# Fitting a minibinder to a charged face of a ferredoxin domain protein

A surface crowded with arginines and glutamates poses an awkward chemical problem. Charged groups are already comfortable in water, so a binder must replace whatever solvation it takes away, while finding nonpolar surface among small residues and the stems of long side chains. The target here, a (2Fe-2S) ferredoxin domain-containing protein from Chloroflexota, presented such a surface to a helical minibinder of 91 residues.

Target sequence: MTDETNEDLSEARAEAERRGVGDYGRHVFICTGPDCTTPEEGTAAWTRLKRAVGELNARDDEPPIYRTKVGCLRICESGPVAVVYPEGRWYAGLDPEALDRVIAEDLGEGRPVPEHLIGENPLSLED

Starting binder: SNIRAFLAMTDPEYLERRRRLAREAAERAERLIDAKRLSPARRRLVERQTRLAFEYAEAIERGATADEIDRRFGDGFDPLQFIRFAKRVLN

This is the structural model for those sequences.
């Protein structure tokens, strides 16, 4: 067994730090897989979210938002589908206008967007 | 920045903002990297991100579209993420 494992983990730890692991306060997951939406719509949604979260994270007065694209969130209906944690707000039908509303109202201001909300399941260690 | 103003931004406004931020961040990182005690892993990341920041700014200066920038740089580089990271490790 070599000591390469420690060096490999050092690079991963530095990359996690660069991304904001340990610092972020909210995490948005968006499905871009083919069962949820078309590849074109999924790529457009991911690109829009990436750009917007970058701008949101330029704010110094809030913890950053982490973003992840996934192949499936297991809803597979009326995509794109996304979920925002820790609030556990699930959204569907995220065409460009709907996605911009979620970005502005939820990610930006912490308010749900009821027209696209399909469910809620908050995750919290404290009540 | 105001997220609603960003959402209304035209592609040229978006690209110019990103070009300026990338170039300024890269230039700052070059000035500061040798003045800080960085782990080898952190140093390699700062160097890589600095090179990508210059390439990003140059691509925009040469006329790349927003879509070309997203395809070329993907999730490997974002000037706003680099600025936040650099503030943590170079300040």
């Amino acid at each position: 067994m070599t000591d390469e494992t420690n060096e490999d983990l050092s690079e991963a730890r530095a990359e996690a730090e660069r991304r904001g692991v340990g610092d972020y306060g909210r995490h948005v997951f968006i499905c871009t897989g083919p069962d949820c939406t078309t590849p074109e719509e999924g790529t457009a949604a991911w690109t829009r979210l990436k750009r917007a979260v970058g701008e949101l994270n330029a704010r110094d007065d809030e913890p950053p938002i982490y973003r992840t694209k996934v192949g499936c969130l297991r809803i597979c209906e009326s995509g794109p589908v996304a979920v925002v944690y820790p609030e556990g707000r699930w959204y569907a039908g995220l065409d460009p206008e709907a996605l911009d509303r979620v970005i502005a109202e939820d990610l930006g201001e912490g308010r749900p967007v009821p027209e696209h909300l399909i469910g809620e399941n908050p995750l919290s260690l404290e009540d | 920045s105001n997220i609603r103003a960003f959402l209304a931004m035209t592609d040229p406004e978006y690209l110019e903002r990103r070009r300026r931020l990338a170039r300024e961040a890269a230039e700052r990182a070059e000035r500061l990297i040798d003045a800080k005690r960085l782990s080898p892993a952190r140093r390699r990341l700062v160097e890589r991100q600095t090179r990508l920041a210059f390439e990003y700014a140059e691509a925009i200066e040469r006329g790349a579209t927003a879509d070309e920038i997203d395809r070329r740089f993907g999730d490997g580089f974002d000037p706003l993420q680099f600025i936040r990271f650099a503030k943590r490790v170079l300040n």

All structures and outcomes below were computed with a structural model, so they are plausible predictions that remain unverified by experiment. Each mutant was made from, and compared with, the parent sequence, meaning the best design up to that point. Mutations always refer to the binder.

## Helix 5 beside the target's Glu17 and Arg18

Val89Asn left predicted binding essentially unchanged. Val89, near the end of the binder's fifth helix, had only grazed the target's Glu17, and the asparagine found no lasting partner. With so little contact, the swap from nonpolar to polar apparently mattered little. The parent sequence kept its valine.

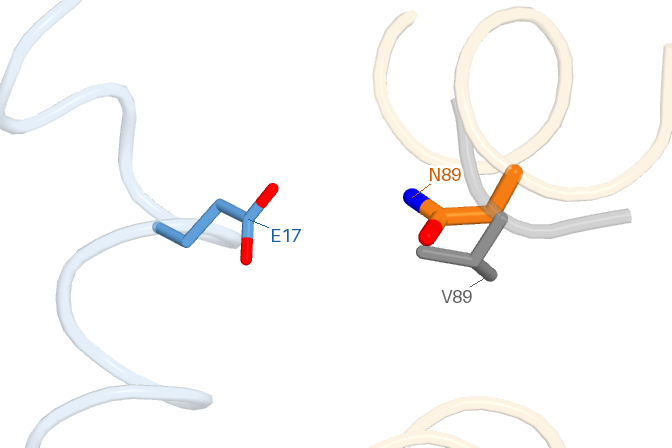
Val89Asn near the target's Glu17, with the old side chain in gray, the new one in orange and target residues in blue. Here and below, any dashes link polar atoms that lie close in one sampled model; the description keeps to bonds found in a majority of the models.

Phe85Leu, one helical turn earlier, underperformed in silico and was dropped. Both side chains rested against the target's Arg18, and the mutant even added contacts from the binder's Leu45 to that arginine and from its Arg88 to the target's Glu17. The contacts alone therefore did not explain the loss. An aromatic ring offers arginine a broad face and a possible cation–π interaction, which leucine cannot reproduce.

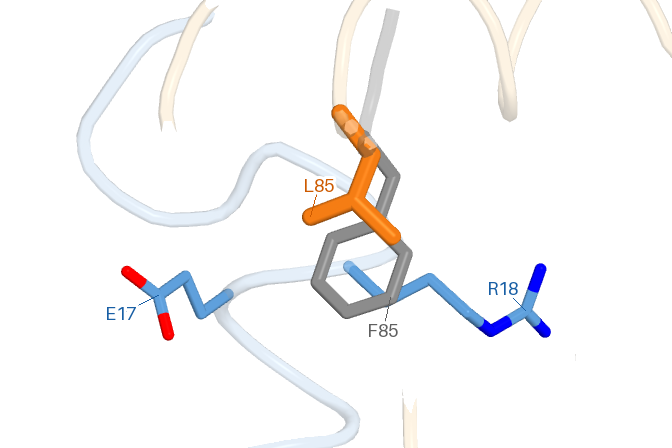
Phe85Leu with the target's Glu17 and Arg18.

## Helix 1 and the helices around it

The combination of Phe6Tyr, Asp70Glu and Leu80Phe was inferior by the score. In helix 1, Phe6 had lain against the target's Arg51, Ala52 and Glu55, whereas tyrosine lost Arg51. In helix 4, Glu70 still touched the target's Thr47 but gave up the aspartate's salt bridges to Lys50 and Arg51, although the binder's Asp75 picked up Lys50. Phe80, in helix 5, extended the leucine's packing to the target's Ala58. Disengaging from Arg51 was a plausible cost, but no single mutation could be blamed, and none was kept.

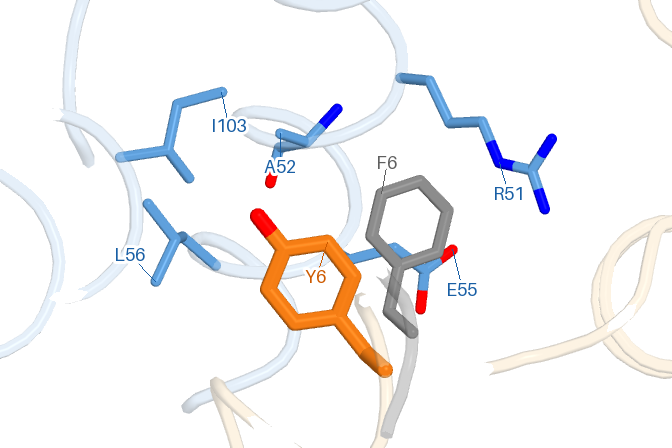
Phe6Tyr among the target's Arg51, Ala52, Glu55, Leu56 and Ile103.

Ser1Met, Arg17Gln and Ala41Asp together made no appreciable difference to the score. The N-terminal methionine reached the target's Glu55, while glutamine in helix 2 surrendered the arginine's salt bridge to that same residue. In helix 3, Asp41 traded the alanine's contact with the target's Glu11 for a hydrogen bond to Ser10 and packing on Ala14, and the binder's Arg44 lost its pairing with Glu11. Gains and losses may have cancelled, and the parent sequence stayed in place.

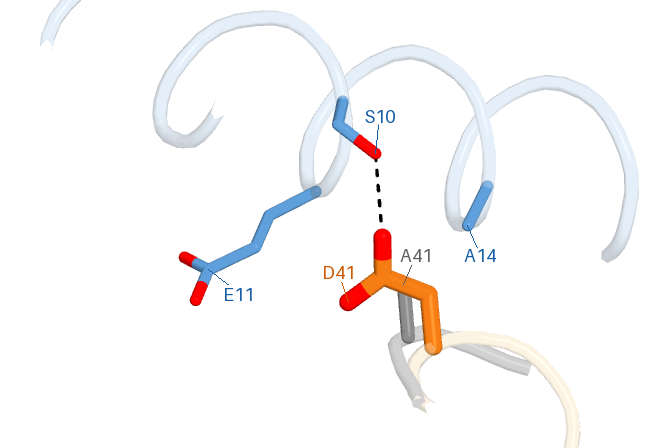
Ala41Asp beside the target's Ser10, Glu11 and Ala14.

Ile3Tyr reduced predicted binding and was rejected. Ile3 of helix 1 occupied a hydrophobic patch formed by the target's Ala52, Leu56, Ile103 and Ala104. Tyrosine touched the same residues, but its neighbors suffered: the binder's Arg4 left Ala104, and its Leu7 lost both Ile103 and a backbone hydrogen bond to the target's Arg48. The larger ring probably kept the helix from seating as closely.

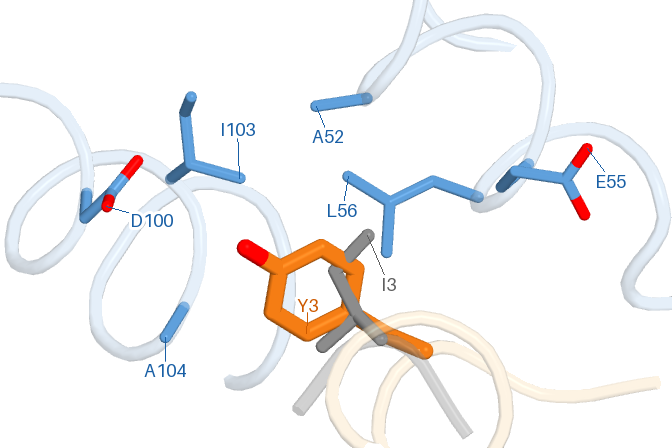
Ile3Tyr with the target's Ala52, Glu55, Leu56, Asp100, Ile103 and Ala104.

Phe6Glu was also computed to be unfavorable, so the phenylalanine remained. The glutamate lost the ring's packing on the target's Arg51 and Ala52 and placed a negative charge next to Glu55. New salt bridges elsewhere, from the binder's Asp11 to the target's Arg51 and from its Asp75 to Lys50, did not make up the difference. Lost nonpolar contact and charge repulsion both offered likely explanations.

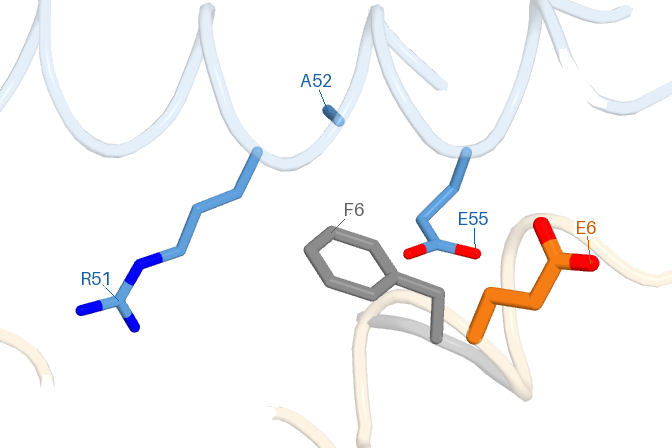
Phe6Glu facing the target's Arg51, Ala52 and Glu55.

A mutant carrying Ser1Asp, Arg42Gln and Phe85Leu underperformed the parent sequence in silico and was discarded. Asp1 made no stable contact, though the serine had hardly made any either. Gln42, in helix 3, lost the arginine's salt bridge to the target's Glu17, and Leu85 this time failed to stay on the target's Arg18. Since Phe85Leu had been unfavorable by itself, the result could not establish the worth of that salt bridge.

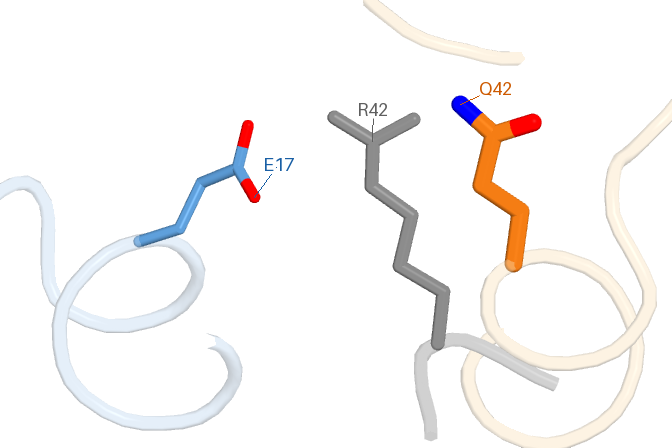
Arg42Gln opposite the target's Glu17.

## Helix 4 and the target's Lys50 and Arg51

With Asp70Tyr, predicted binding was reduced, and the mutation was not kept. Asp70 had packed on the target's Thr47 while pairing with both Lys50 and Arg51, but tyrosine merely brushed Lys50. The binder's Asp75 and Asp11 took up those basic residues, yet other salt bridges disappeared, from the binder's Arg18 to the target's Glu55 and from its Lys87 to Asp60. A bulky neutral ring seemed a poor substitute for a compact carboxylate beside these positive charges.

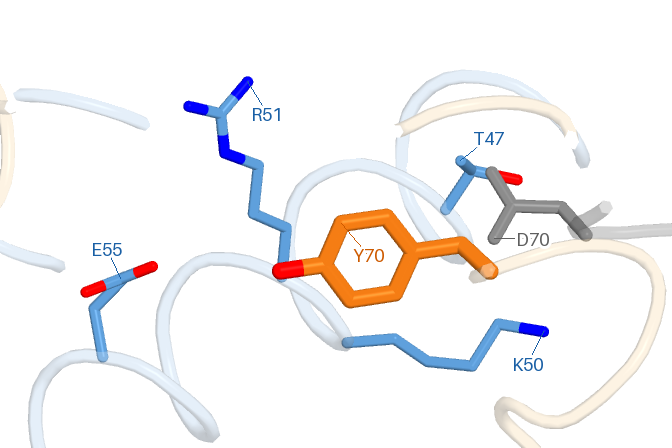
Asp70Tyr with the target's Thr47, Lys50, Arg51 and Glu55.

Leu7Tyr, Gln49Asp and Asp70Glu, made together, scored about level with the parent sequence and were not adopted. Tyr7 kept the target's Asp100 and Ile103 and added Ala52, but lost the backbone hydrogen bond to Arg48, while the binder's Ile3 came away from much of its hydrophobic patch. Asp49, in helix 3, replaced a hydrogen bond to the target's Arg18 with a salt bridge. Glu70 paired only with Lys50, and the binder's Asp11 engaged Arg51. Glutamate at position 70 could thus be accommodated in this company, although opposing effects may have been hidden.

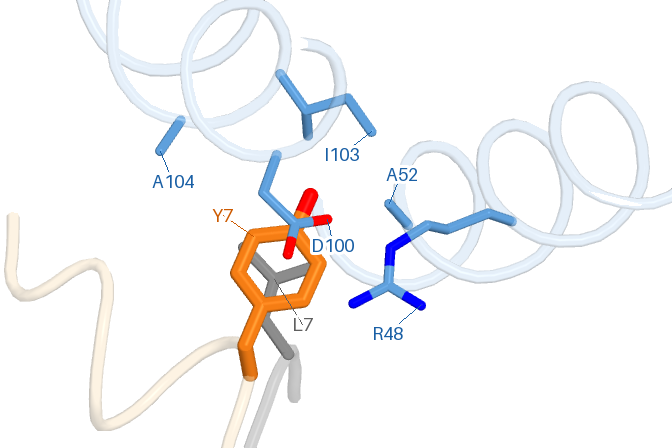
Leu7Tyr near the target's Arg48, Ala52, Asp100, Ile103 and Ala104.

Asp70Ser was far inferior by the score and was rejected. The model could no longer place the binder with confidence, so there were no new contacts to interpret. Serine is small but cannot form the aspartate's salt bridges to the target's Lys50 and Arg51. Together with the tyrosine result, this suggested that negative charge mattered here, though it left unexplained why serine fared so much worse.

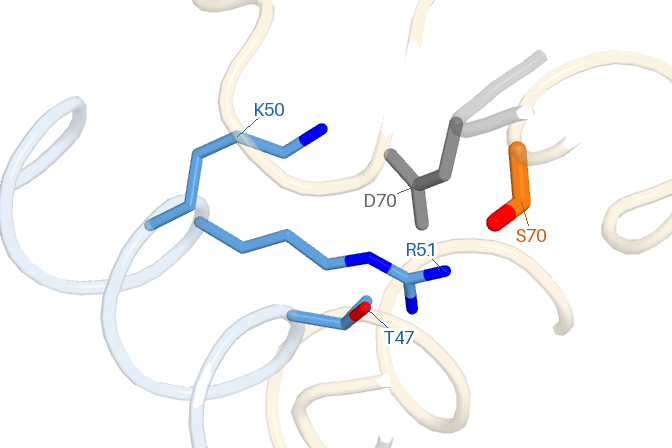
Asp70Ser, overlaid on the parent sequence's pose, with the target's Thr47, Lys50 and Arg51.

## Helix 5, its preceding loop and the rim of the site

Lys87Asn was computed to be neutral, and the lysine stayed. The mutation removed a salt bridge from helix 5 to Asp60, in a target loop, and asparagine made no steady contact in its place. An ion pair between a flexible lysine and a loop may gain little over leaving both charges in water.

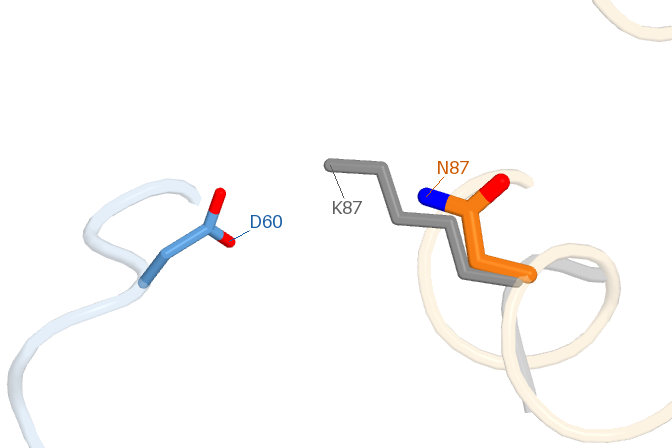
Lys87Asn across from the target's Asp60.

Leu45Val, Asp78Glu and Leu80Asn together improved predicted binding. In helix 3, Val45 kept the leucine's contact with the target's Ala14 and added Arg18. In the loop before helix 5, the longer Glu78 packed on the target's Gly54, which aspartate had scarcely reached. Asn80 exchanged the leucine's packing on Gly54 and Glu55 for a hydrogen bond to the Gly54 backbone and contacts with Asn57 and Ala58.

Glycine leaves its backbone accessible, so a short amide was a chemically sensible partner. Still, none of these mutations was tested alone, and the credit belonged to the set. All three were carried forward in the new parent sequence.

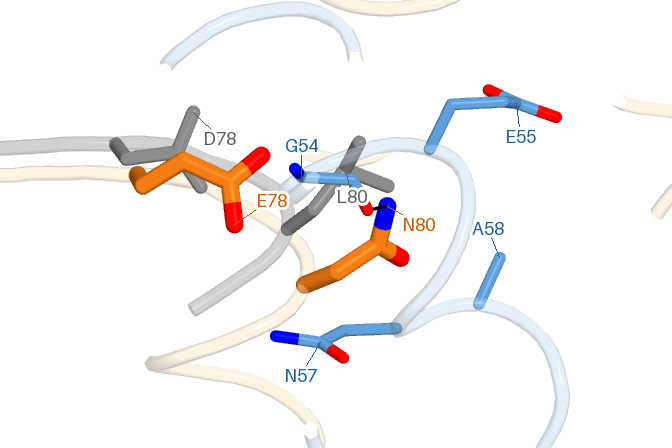
Leu80Asn and Asp78Glu with the target's Gly54, Glu55, Asn57 and Ala58.

Arg4Glu left the score effectively where it was and was not retained. Arg4 of helix 1 had packed on the target's Ala104 while lying near the like charge of Arg111. Glutamate removed that pairing of positive charges but almost lost Ala104. The effects may have offset each other, or the position may simply have contributed little.

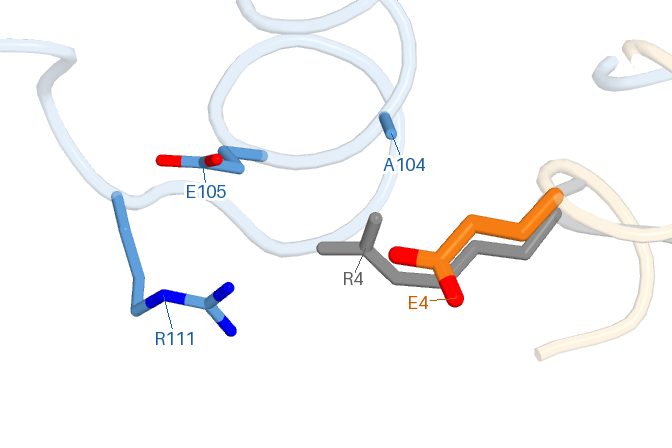
Arg4Glu near the target's Ala104, Glu105 and Arg111.

Gly76Asp outperformed the parent sequence in silico and was carried forward. The contacts gave no clear reason. This loop glycine had only skimmed the target's Arg18, and aspartate only skimmed Arg18 and Arg19, while the binder's Arg17 and Asn80 lost packing on the target's Glu55 and Asn57, respectively. A negative charge near those target arginines might have helped at a distance, or replacing glycine might have steadied the loop.

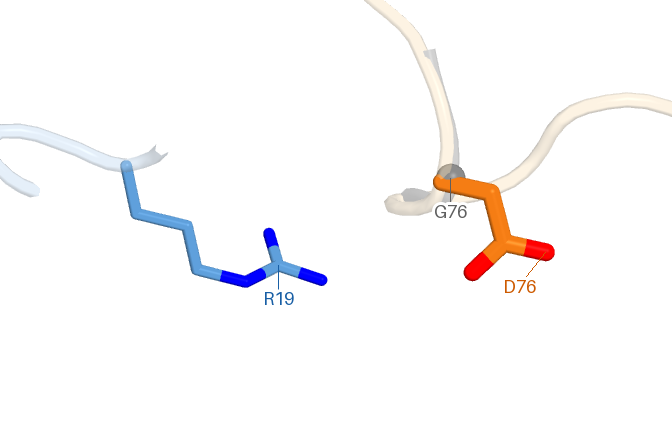
Gly76Asp near the target's Arg19.

For Gln81Glu, predicted binding was unchanged, so glutamine was kept. Gln81 of helix 5 had hydrogen-bonded to the target's Arg18 and to the backbone of Arg19. Glutamate formed salt bridges with both arginines and still packed on Arg19. The extra attraction may have been offset by the cost of desolvating a carboxylate and the loss of the backbone hydrogen bond.

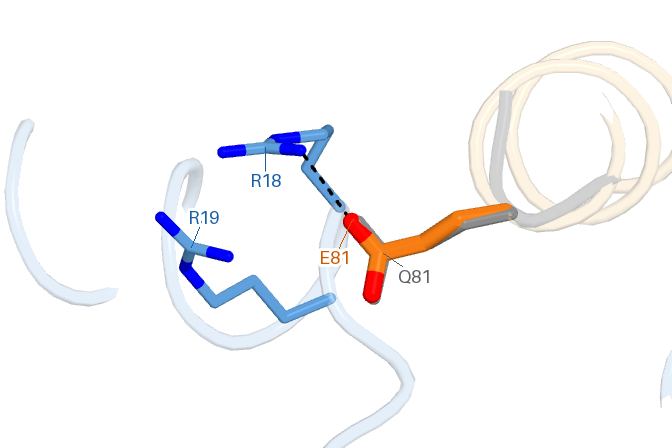
Gln81Glu with the target's Arg18 and Arg19.

Arg84Asp was computed to be unfavorable and was set aside. From helix 5, Arg84 had hydrogen-bonded to the backbone of the target's Asn57, Arg59 and Glu62 and packed on Asn57 and Pro64. Aspartate retained just a faint touch on Pro64. It lacked both the reach and the hydrogen bond donors needed for backbone carbonyls, and its charge probably suited this acidic loop poorly.

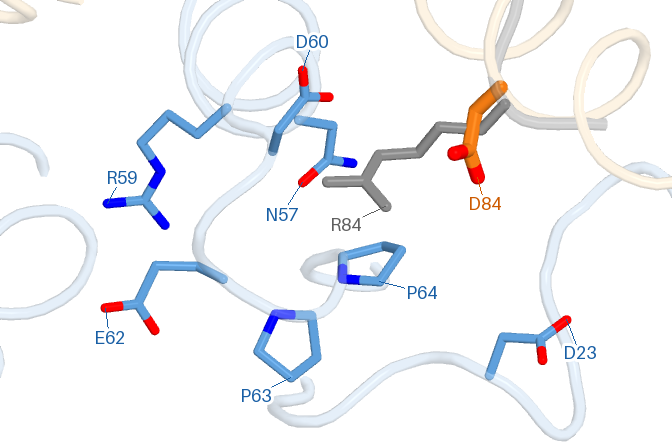
Arg84Asp with the target's Asp23, Asn57, Arg59, Asp60, Glu62, Pro63 and Pro64.

Glu78Arg, Phe85Ala and Arg88Glu together greatly reduced predicted binding and were not kept. No reliable binding arrangement emerged. In the parent sequence, Glu78 had rested on the target's Gly54, Phe85 on Glu17 and Arg18, and Arg88 on Asp23. Removing the ring and putting an acid near Asp23 were both plausible liabilities, but their effects could not be separated from the charge reversal at position 78.

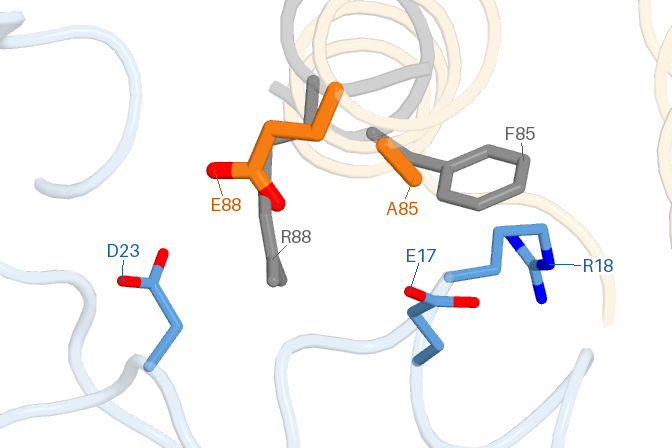
Arg88Glu and Phe85Ala with the target's Glu17, Arg18 and Asp23.

## The whole interface

The best design carried Leu45Val, Gly76Asp, Asp78Glu and Leu80Asn. It was superior to the starting binder by the score, and its interface was predicted with confidence.

Final binder: SNIRAFLAMTDPEYLERRRRLAREAAERAERLIDAKRLSPARRRVVERQTRLAFEYAEAIERGATADEIDRRFGDDFEPNQFIRFAKRVLN

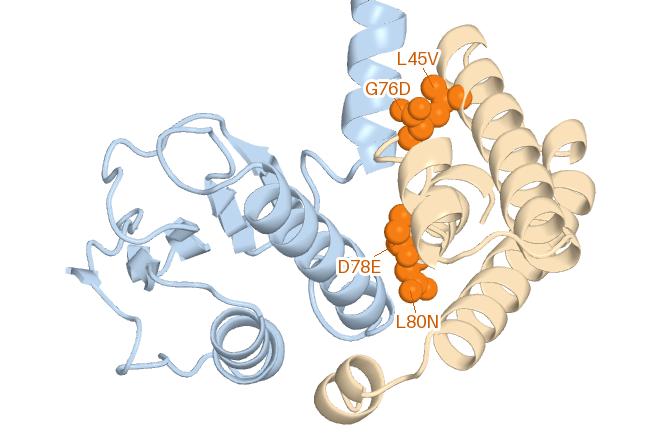
The final complex, with the target in pale blue, the binder in pale orange and the side chains that differ from the start as orange spheres.

The predictions favored a binder that combined nonpolar packing with well-placed charges. Helix 1 called for a compact hydrophobic residue at position 3, against the target's Ala52, Leu56, Ile103 and Ala104, and for phenylalanine at position 6, against Arg51 and Ala52. Position 70 favored a carboxylate facing the target's Lys50 and Arg51. In helix 5, the model preferred the long hydrogen bond donor Arg84 along the target's loop backbone and the aromatic Phe85 on the target's Arg18. It also favored Asp76 near the target's Arg18 and Arg19, and Val45, Glu78 and Asn80 as a group.

The substitutions to avoid, by these predictions, were tyrosine at position 3, an acid at 6 or 84, leucine at 85, and tyrosine or especially serine at 70. Positions 4, 81, 87 and 89 tolerated the replacements tried. Salt bridges were no dependable guide on their own, since adding them at position 81 and removing one at position 87 both left predicted binding about the same.